The binder covers a surface of the DUF2241 domain-containing protein where an acidic helix lies beside a tyrosine-bearing loop, a glycine–proline loop and strands that present threonine and arginine. The binder is a helical, 78-residue minibinder that meets this surface mainly through its second helix.

Target sequence: MSSDTSPSECSLEELISTMQPTLQGPAMVFVTLPPGTQCPAYVQPIMTFREVEGQTLILTAAEAQEAGLPSTYVCRMITLNVHASLEAIGFLAAITARLAKAKLSVNPVSAYYHDHLFVPQDRAQEALNILREMAATAQQSLTSSSMA

Starting binder sequence: VTEEEREEVERMREAVREMRERAKDEDPELQRAMIEFQEKAEMFEFEDVPIEEVRAAFDRLERVYEAVMERRRRRRRR

Predicted complex (target, then binder):
Amino acid sequence: MSSDTSPSECSLEELISTMQPTLQGPAMVFVTLPPGTQCPAYVQPIMTFREVEGQTLILTAAEAQEAGLPSTYVCRMITLNVHASLEAIGFLAAITARLAKAKLSVNPVSAYYHDHLFVPQDRAQEALNILREMAATAQQSLTSSSMA
Amino acid sequence: VTEEEREEVERMREAVREMRERAKDEDPELQRAMIEFQEKAEMFEFEDVPIEEVRAAFDRLERVYEAVMERRRRRRRR
């Protein structure tokens, strides 16, 4: 019942310790559709976001090529596979700060079930390795604390 | 990934190019199947999936292609 430790600090290290990052799927790209433009039915964007300037899409490079859509930011998706991500305090901040130390660009998407990171294709394996090291370090830290 | 596996996937890519030429990209189900094959072939090149997943995507594409071409033959006969 007594709580001298901030819940976000305890919950944060536990979340990091349990994440199981997976690099999955093909290359992705960002596309914007001008207002009033519809996506072809055979394109299934993994993410859409409506802006005043148009609709932002994240979709596979193959989809963008087939549909002839001008695109940018060739990237790969890493899913973090961590529980309770919507209510986590500081989790994405810790992740993005660590990737920033490695000078890695990142575009996070906090979906209903999981957080996902979109990172440059040519450094995606490096990003994955960093995330796995973060999880392993957090696991080791929690194990050492429980021995005290 | 072996060199033999890479050559197998390249033969599949050639077959898909021929399918595209014959079909003229007019059927959304076929266009989706071609996209899915290309995605699996790319993931195989990333060493993320085994060749069995590329083969499965190619087999599905072939089934869709044959169905599209059969529907075209039946429409012309009517």
């Amino acid at each position: 019942m007594s709580s001298d430790t901030s819940p976000s600090e305890c919950s944060l290290e536990e979340l990091i310790s349990t994440m199981q990052p997976t690099l999955q799927g093909p290359a992705m790209v960002f596309v914007t559709l001008p207002p009033g433009t519809q996506c072809p039915a055979y394109v299934q964007p993994i993410m859409t976001f409506r802006e005043v300037e148009g609709q932002t899409l994240i979709l596979t490079a193959a989809e963008a090529q087939e549909a002839g859509l001008p695109s940018t930011y060739v990237c790969r998706m890493i899913t973090l596979n961590v529980h309770a991500s919507l209510e986590a305090i500081g989790f994405l901040a810790a992740i993005t700060a660590r990737l920033a130390k490695a000078k890695l660009s990142v575009n996070p998407v906090s979906a209903y079930y999981h957080d996902h990171l979109f990172v440059p294709q040519d450094r995606a394996q490096e990003a994955l390795n960093i995330l796995r090291e973060m999880a392993a370090t957090a696991q080791q830290s929690l194990t050492s604390s429980s021995m005290a | 990934v072996t060199e033999e596996e890479r050559e197998e996937v390249e033969r599949m890519r050639e077959a898909v190019r021929e399918m595209r030429e014959r079909a003229k990209d007019e059927d959304p189900e076929l266009q989706r199947a071609m996209i899915e094959f290309q995605e699996k072939a790319e993931m195989f090149e990333f060493e993320d999936v085994p060749i069995e997943e590329v083969r499965a995507a190619f087999d599905r594409l072939e089934r869709v292609y044959e169905a599209v071409m059969e529907r075209r033959r039946r429409r012309r006969r009517r």

All structures and binding outcomes described here come from computational prediction, not measurement. Each step mutates the working design, meaning the best binder so far, and is compared with it.

## Step 1: Ile35→Ala and Met43→Asn

Ile35→Ala and Met43→Asn, both in helix 2, together give much lower predicted affinity. Ile35 originally rests against target Tyr42, Glu63 and Glu66, while Met43 covers target Gly25 and Pro26. The variant cannot be placed reliably on the target. Lost nonpolar contact is a plausible cause, but neither mutation can be blamed individually, and both are dropped.

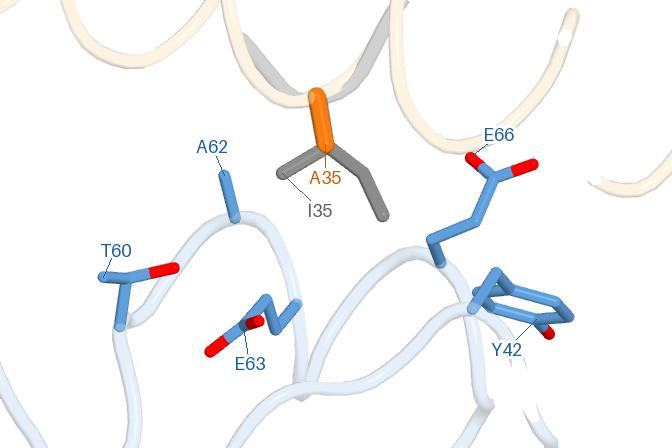
Ile35→Ala is overlaid on the earlier pose near target Tyr42, Thr60, Ala62, Glu63 and Glu66, with the old side chain gray, the new one orange and target residues blue. Only one of the repeated predictions is pictured each time, with dashes for its possible hydrogen bonds; only those that persist from model to model count as bonds in the text.

## Step 2: Asp48→His

Asp48→His, in a binder loop, is predicted to be severely damaging. Aspartate forms a salt bridge with target Arg76, whereas the histidine variant has no dependable binding geometry. Histidine lacks the negative charge, which probably explains the loss. Asp48 stays.

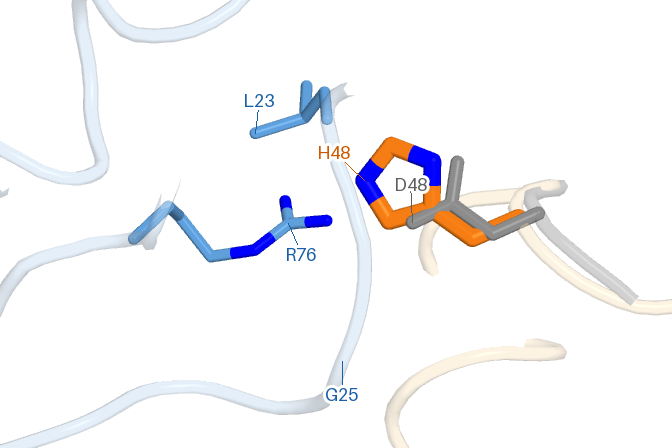
Asp48→His is overlaid on the earlier pose beside target Leu23, Gly25 and Arg76.

## Step 3: Met43→Lys

With Met43→Lys in helix 2, the design is predicted to bind far worse. Methionine lies over target Gly25 and Pro26, and with lysine the bound arrangement becomes uncertain. This patch offers no countercharge and likely suits a nonpolar side chain, so Met43 is retained.

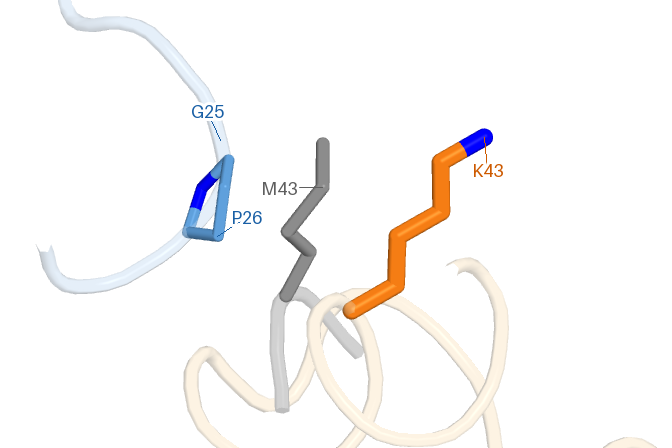
Met43→Lys is shown with target Gly25 and Pro26.

## Step 4: Gln31→Arg

Gln31→Arg in helix 2 is predicted to be advantageous. Glutamine contacts target Tyr42 and Glu66 and hydrogen-bonds to the latter. Arginine still lies against both, but forms a salt bridge with Glu66 and a hydrogen bond to its backbone. The added charge pairing probably accounts for the gain, and Arg31 enters the working design.

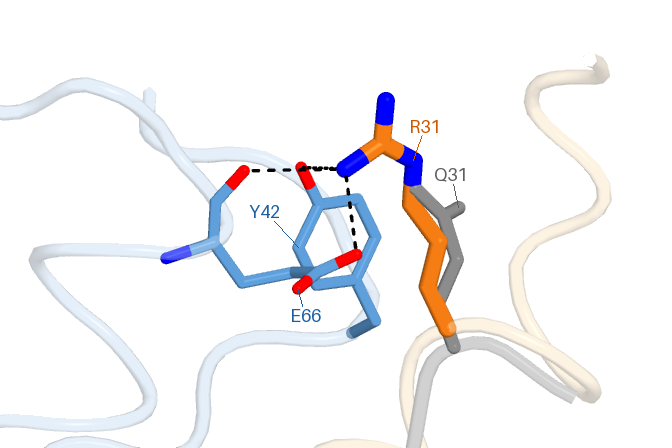
Gln31→Arg is shown with target Tyr42 and Glu66.

## Step 5: Arg31→Lys and Glu39→Tyr

Combining Arg31→Lys and Glu39→Tyr in helix 2 lowers predicted affinity. Lysine preserves arginine's contacts. Tyrosine stays against target Pro26 but loses glutamate's packing and hydrogen bond with target Thr60. Elsewhere, binder Met34 gains contact with target Glu66, binder Gln38 shifts its hydrogen bond from target Gln65 to Glu66, and binder Phe46 leaves Pro26. These changes point toward position 39, although the pair does not isolate it. Neither mutation is kept.

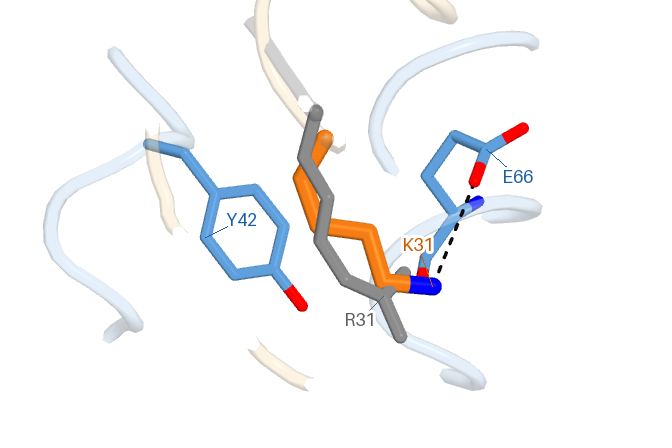
Arg31→Lys appears beside target Tyr42 and Glu66.

## Step 6: Pro28→Asp and Gln38→Ala

Combining Pro28→Asp and Gln38→Ala in helix 2 raises predicted affinity. Aspartate settles against target Tyr42, which proline only grazes. Alanine gives up glutamine's hydrogen bond to target Gln65 and most of its contact with target Ala62. Closer contact with Tyr42 or alanine's preference for helices may contribute, but the effects cannot be separated. Both mutations are carried forward.

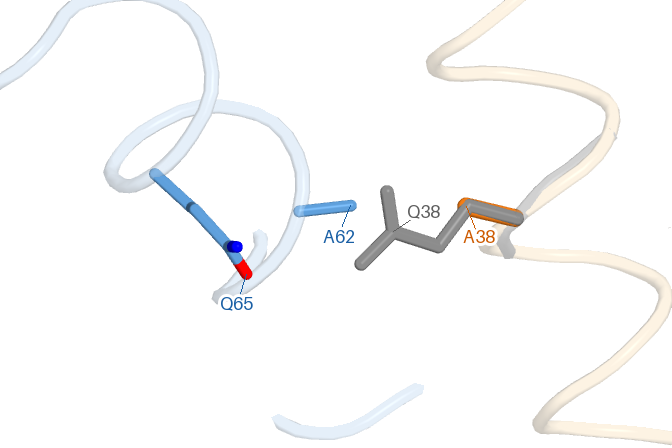
Gln38→Ala appears beside target Ala62 and Gln65.

## Step 7: Met34→Arg

With Met34→Arg in helix 2, the design is predicted to bind better. Methionine makes no lasting contact with the target, whereas arginine forms a salt bridge with target Glu66. A side chain with a polar tip may suit this acidic edge better than methionine does. Arg34 joins the working design.

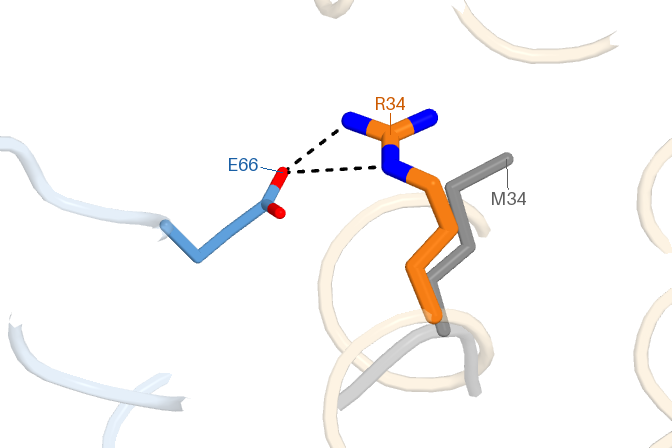
Met34→Arg is shown with target Glu66.

## Step 8: Asp27→Gly

Asp27→Gly, in the loop before helix 2, is predicted to be tolerated, with little change. Neither residue engages the target consistently, which fits the neutral result. The working design keeps Asp27.

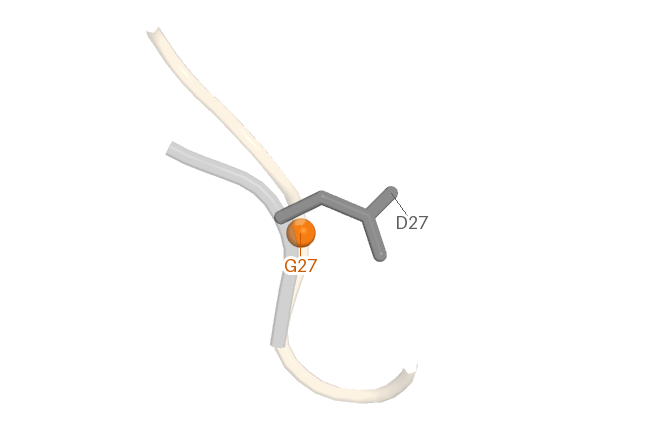
Asp27→Gly is shown with no target residue close enough to draw.

## Step 9: Arg75→Glu

Arg75→Glu in helix 3 leaves predicted affinity about the same. Neither side chain has a stable partner on the target, so the charge reversal probably goes unfelt at the interface. It is not adopted.

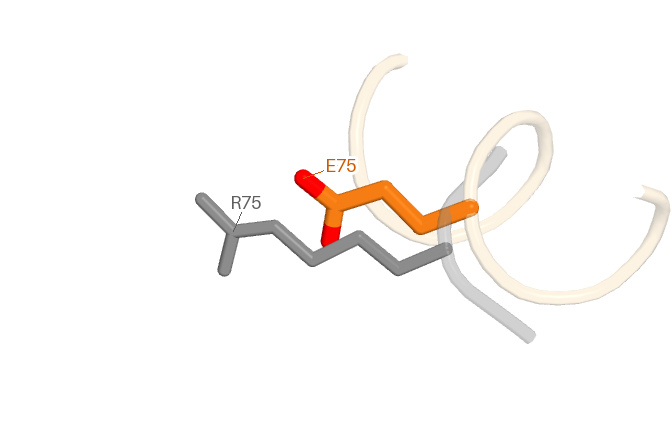
Arg75→Glu is shown without target residues, as none is nearby.

## Step 10: Leu30→Met

Leu30→Met in helix 2 is predicted to be damaging. Neither residue holds a contact with the target, so direct interactions do not explain the result. However, binder Arg20 loses its salt bridge to target Glu66, binder Arg31 loses its hydrogen bond to that residue's backbone, and binder Ile35 leaves target Ala62. Leucine may help position the binding face indirectly, and it is retained.

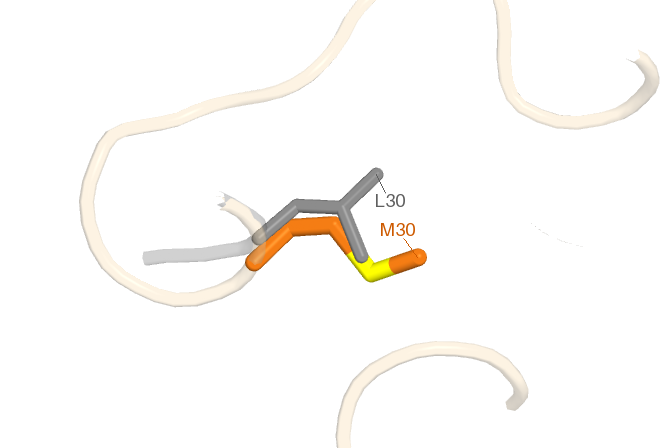
Leu30→Met is shown with no target residue in drawing range.

## Step 11: Glu39→Met and Asp48→Thr

With Glu39→Met in helix 2 and Asp48→Thr in the following loop, predicted affinity is much lower. Methionine maintains contact with target Pro26 and Thr60 but loses the hydrogen bond to Thr60. Threonine merely brushes target Leu23 and Arg76, and the salt bridge to Arg76 disappears. Either polar loss could matter, and both mutations are discarded.

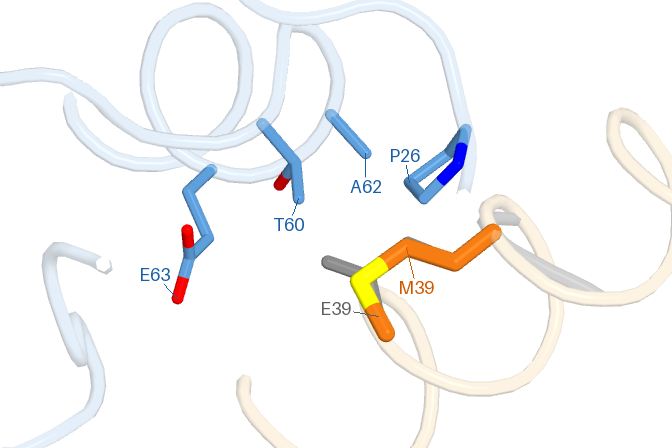
Glu39→Met is shown among target Pro26, Thr60, Ala62 and Glu63.

## Step 12: Glu42→Val

The Glu42→Val variant, altered in helix 2, is predicted to bind far worse. Binder Glu42 touches target Ala27 and hydrogen-bonds to its backbone, while the valine variant yields no trustworthy placement. Valine's side chain cannot make that bond, and its branching may also disfavor the helix. Glu42 stays.

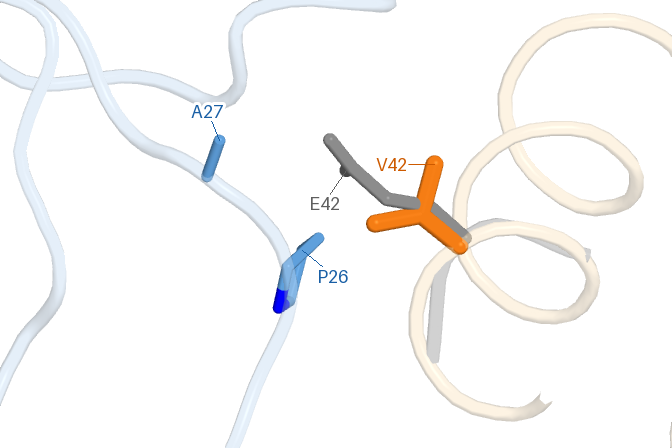
Glu42→Val is overlaid on the earlier pose next to target Pro26 and Ala27.

## Step 13: Arg32→Phe

Arg32→Phe in helix 2 sharply lowers predicted affinity. Arginine lies along target Tyr42 and Gln44, hydrogen-bonds to the Tyr42 backbone and forms a salt bridge with target Glu63. Phenylalanine keeps only the packing against Tyr42. An aromatic ring apparently cannot replace this polar network, so Arg32 remains.

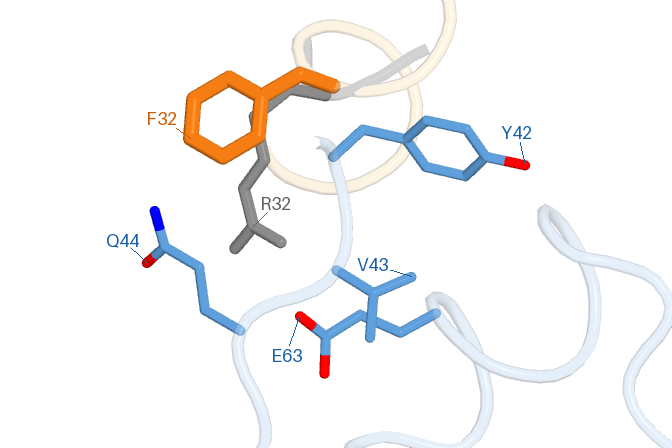
Arg32→Phe is shown with target Tyr42, Val43, Gln44 and Glu63.

## Step 14: Glu42→Ala

Glu42→Ala is predicted to be damaging, though less so than valine at this position. Alanine loses the hold on target Ala27, and binder Phe46 separates from target Pro26 and Arg76. Both replacements suggest that the hydrogen bond to the target backbone matters, with alanine perhaps costing less because it suits a helix. Glu42 is again retained.

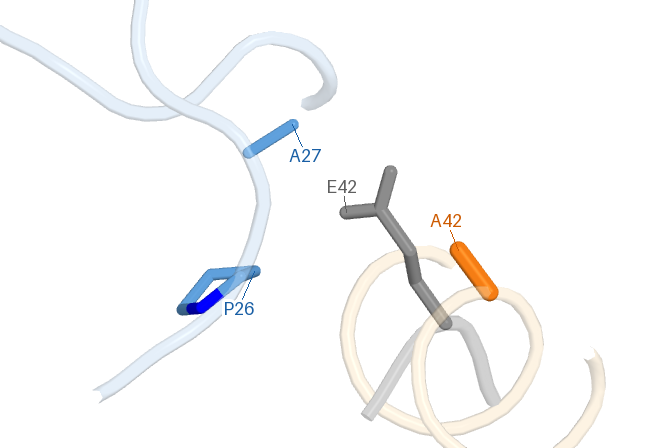
Glu42→Ala appears beside target Pro26 and Ala27.

## Step 15: Arg34→Tyr

After Arg34→Tyr in helix 2, predicted affinity is essentially unchanged. The salt bridge with target Glu66 gives way to a glancing contact, so that bridge alone is unlikely to explain arginine's advantage over methionine. Arginine and tyrosine both have polar ends, but the contacts do not settle the reason. Arg34 stays in the working design.

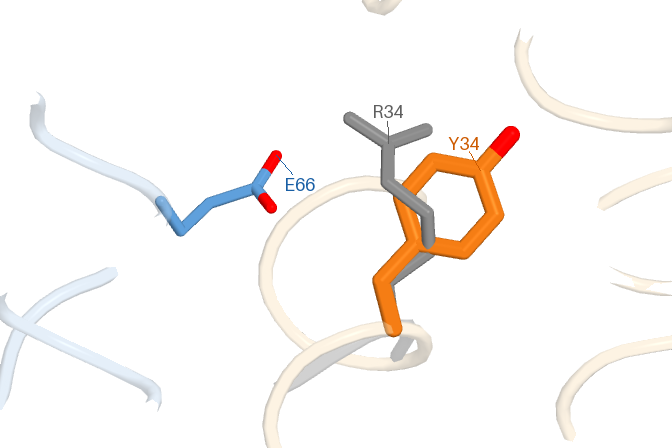
Arg34→Tyr appears beside target Glu66.

## Step 16: Glu39→Ala

With Glu39→Ala in helix 2, the design is predicted to bind much worse. Alanine still touches target Pro26 but loses both packing and hydrogen bonding with target Thr60. Binder Arg32 also loses its salt bridge to target Glu63, and binder Phe46 leaves Pro26. Glutamate's interactions appear to outweigh any repulsion from the nearby Glu63, and Glu39 is kept.

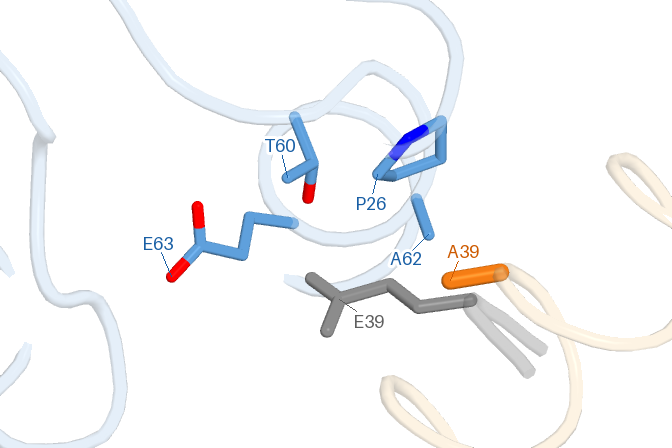
Glu39→Ala is shown among target Pro26, Thr60, Ala62 and Glu63.

## The resulting design

The best design overall is the working design from step 7, carrying Pro28→Asp, Gln31→Arg, Met34→Arg and Gln38→Ala. Its predicted affinity is much higher than that of the starting binder, and its interface is modelled with confidence.

Final binder sequence: VTEEEREEVERMREAVREMRERAKDEDDELRRARIEFAEKAEMFEFEDVPIEEVRAAFDRLERVYEAVMERRRRRRRR

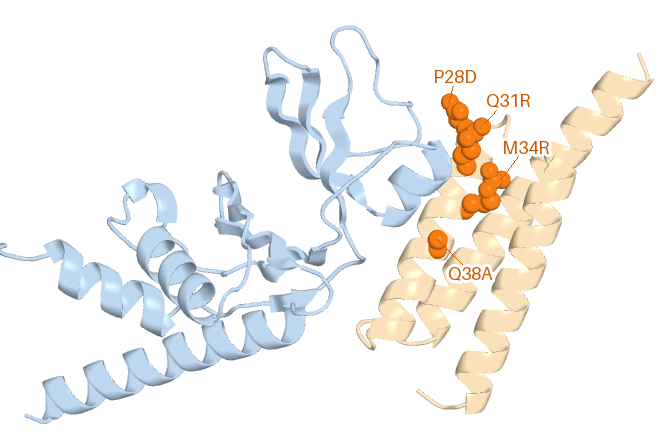
The final complex shows the target in pale blue and the binder in pale orange, with side chains that differ from the start as orange spheres.

## What the target favors

The predictions favor positive charge facing the target's acidic helix. Binder Arg31 and Arg32 pair with target Glu66 and Glu63, respectively, and both pack and hydrogen-bond with target Tyr42. Binder Arg20 and Arg34 also reach Glu66, although tyrosine serves about equally well at position 34. Binder Asp28 and Ala38 are supported only as a pair.

Further along the interface, the predictions favor acidic binder residues with specific partners: Glu39 for target Thr60, Glu42 for the backbone of target Ala27, and Asp48 for target Arg76. Nonpolar binder residues complete the surface, with Ile35 against the target's Tyr42 and acidic helix, Met43 over its Gly25 and Pro26, and Phe46 against its Pro26 and Arg76.

The predictions argue against removing those acidic side chains, exchanging binder Arg32 for phenylalanine, or placing lysine over the glycine–proline patch. They also favor keeping binder Leu30, where even a conservative mutation without direct target contact lowers predicted affinity.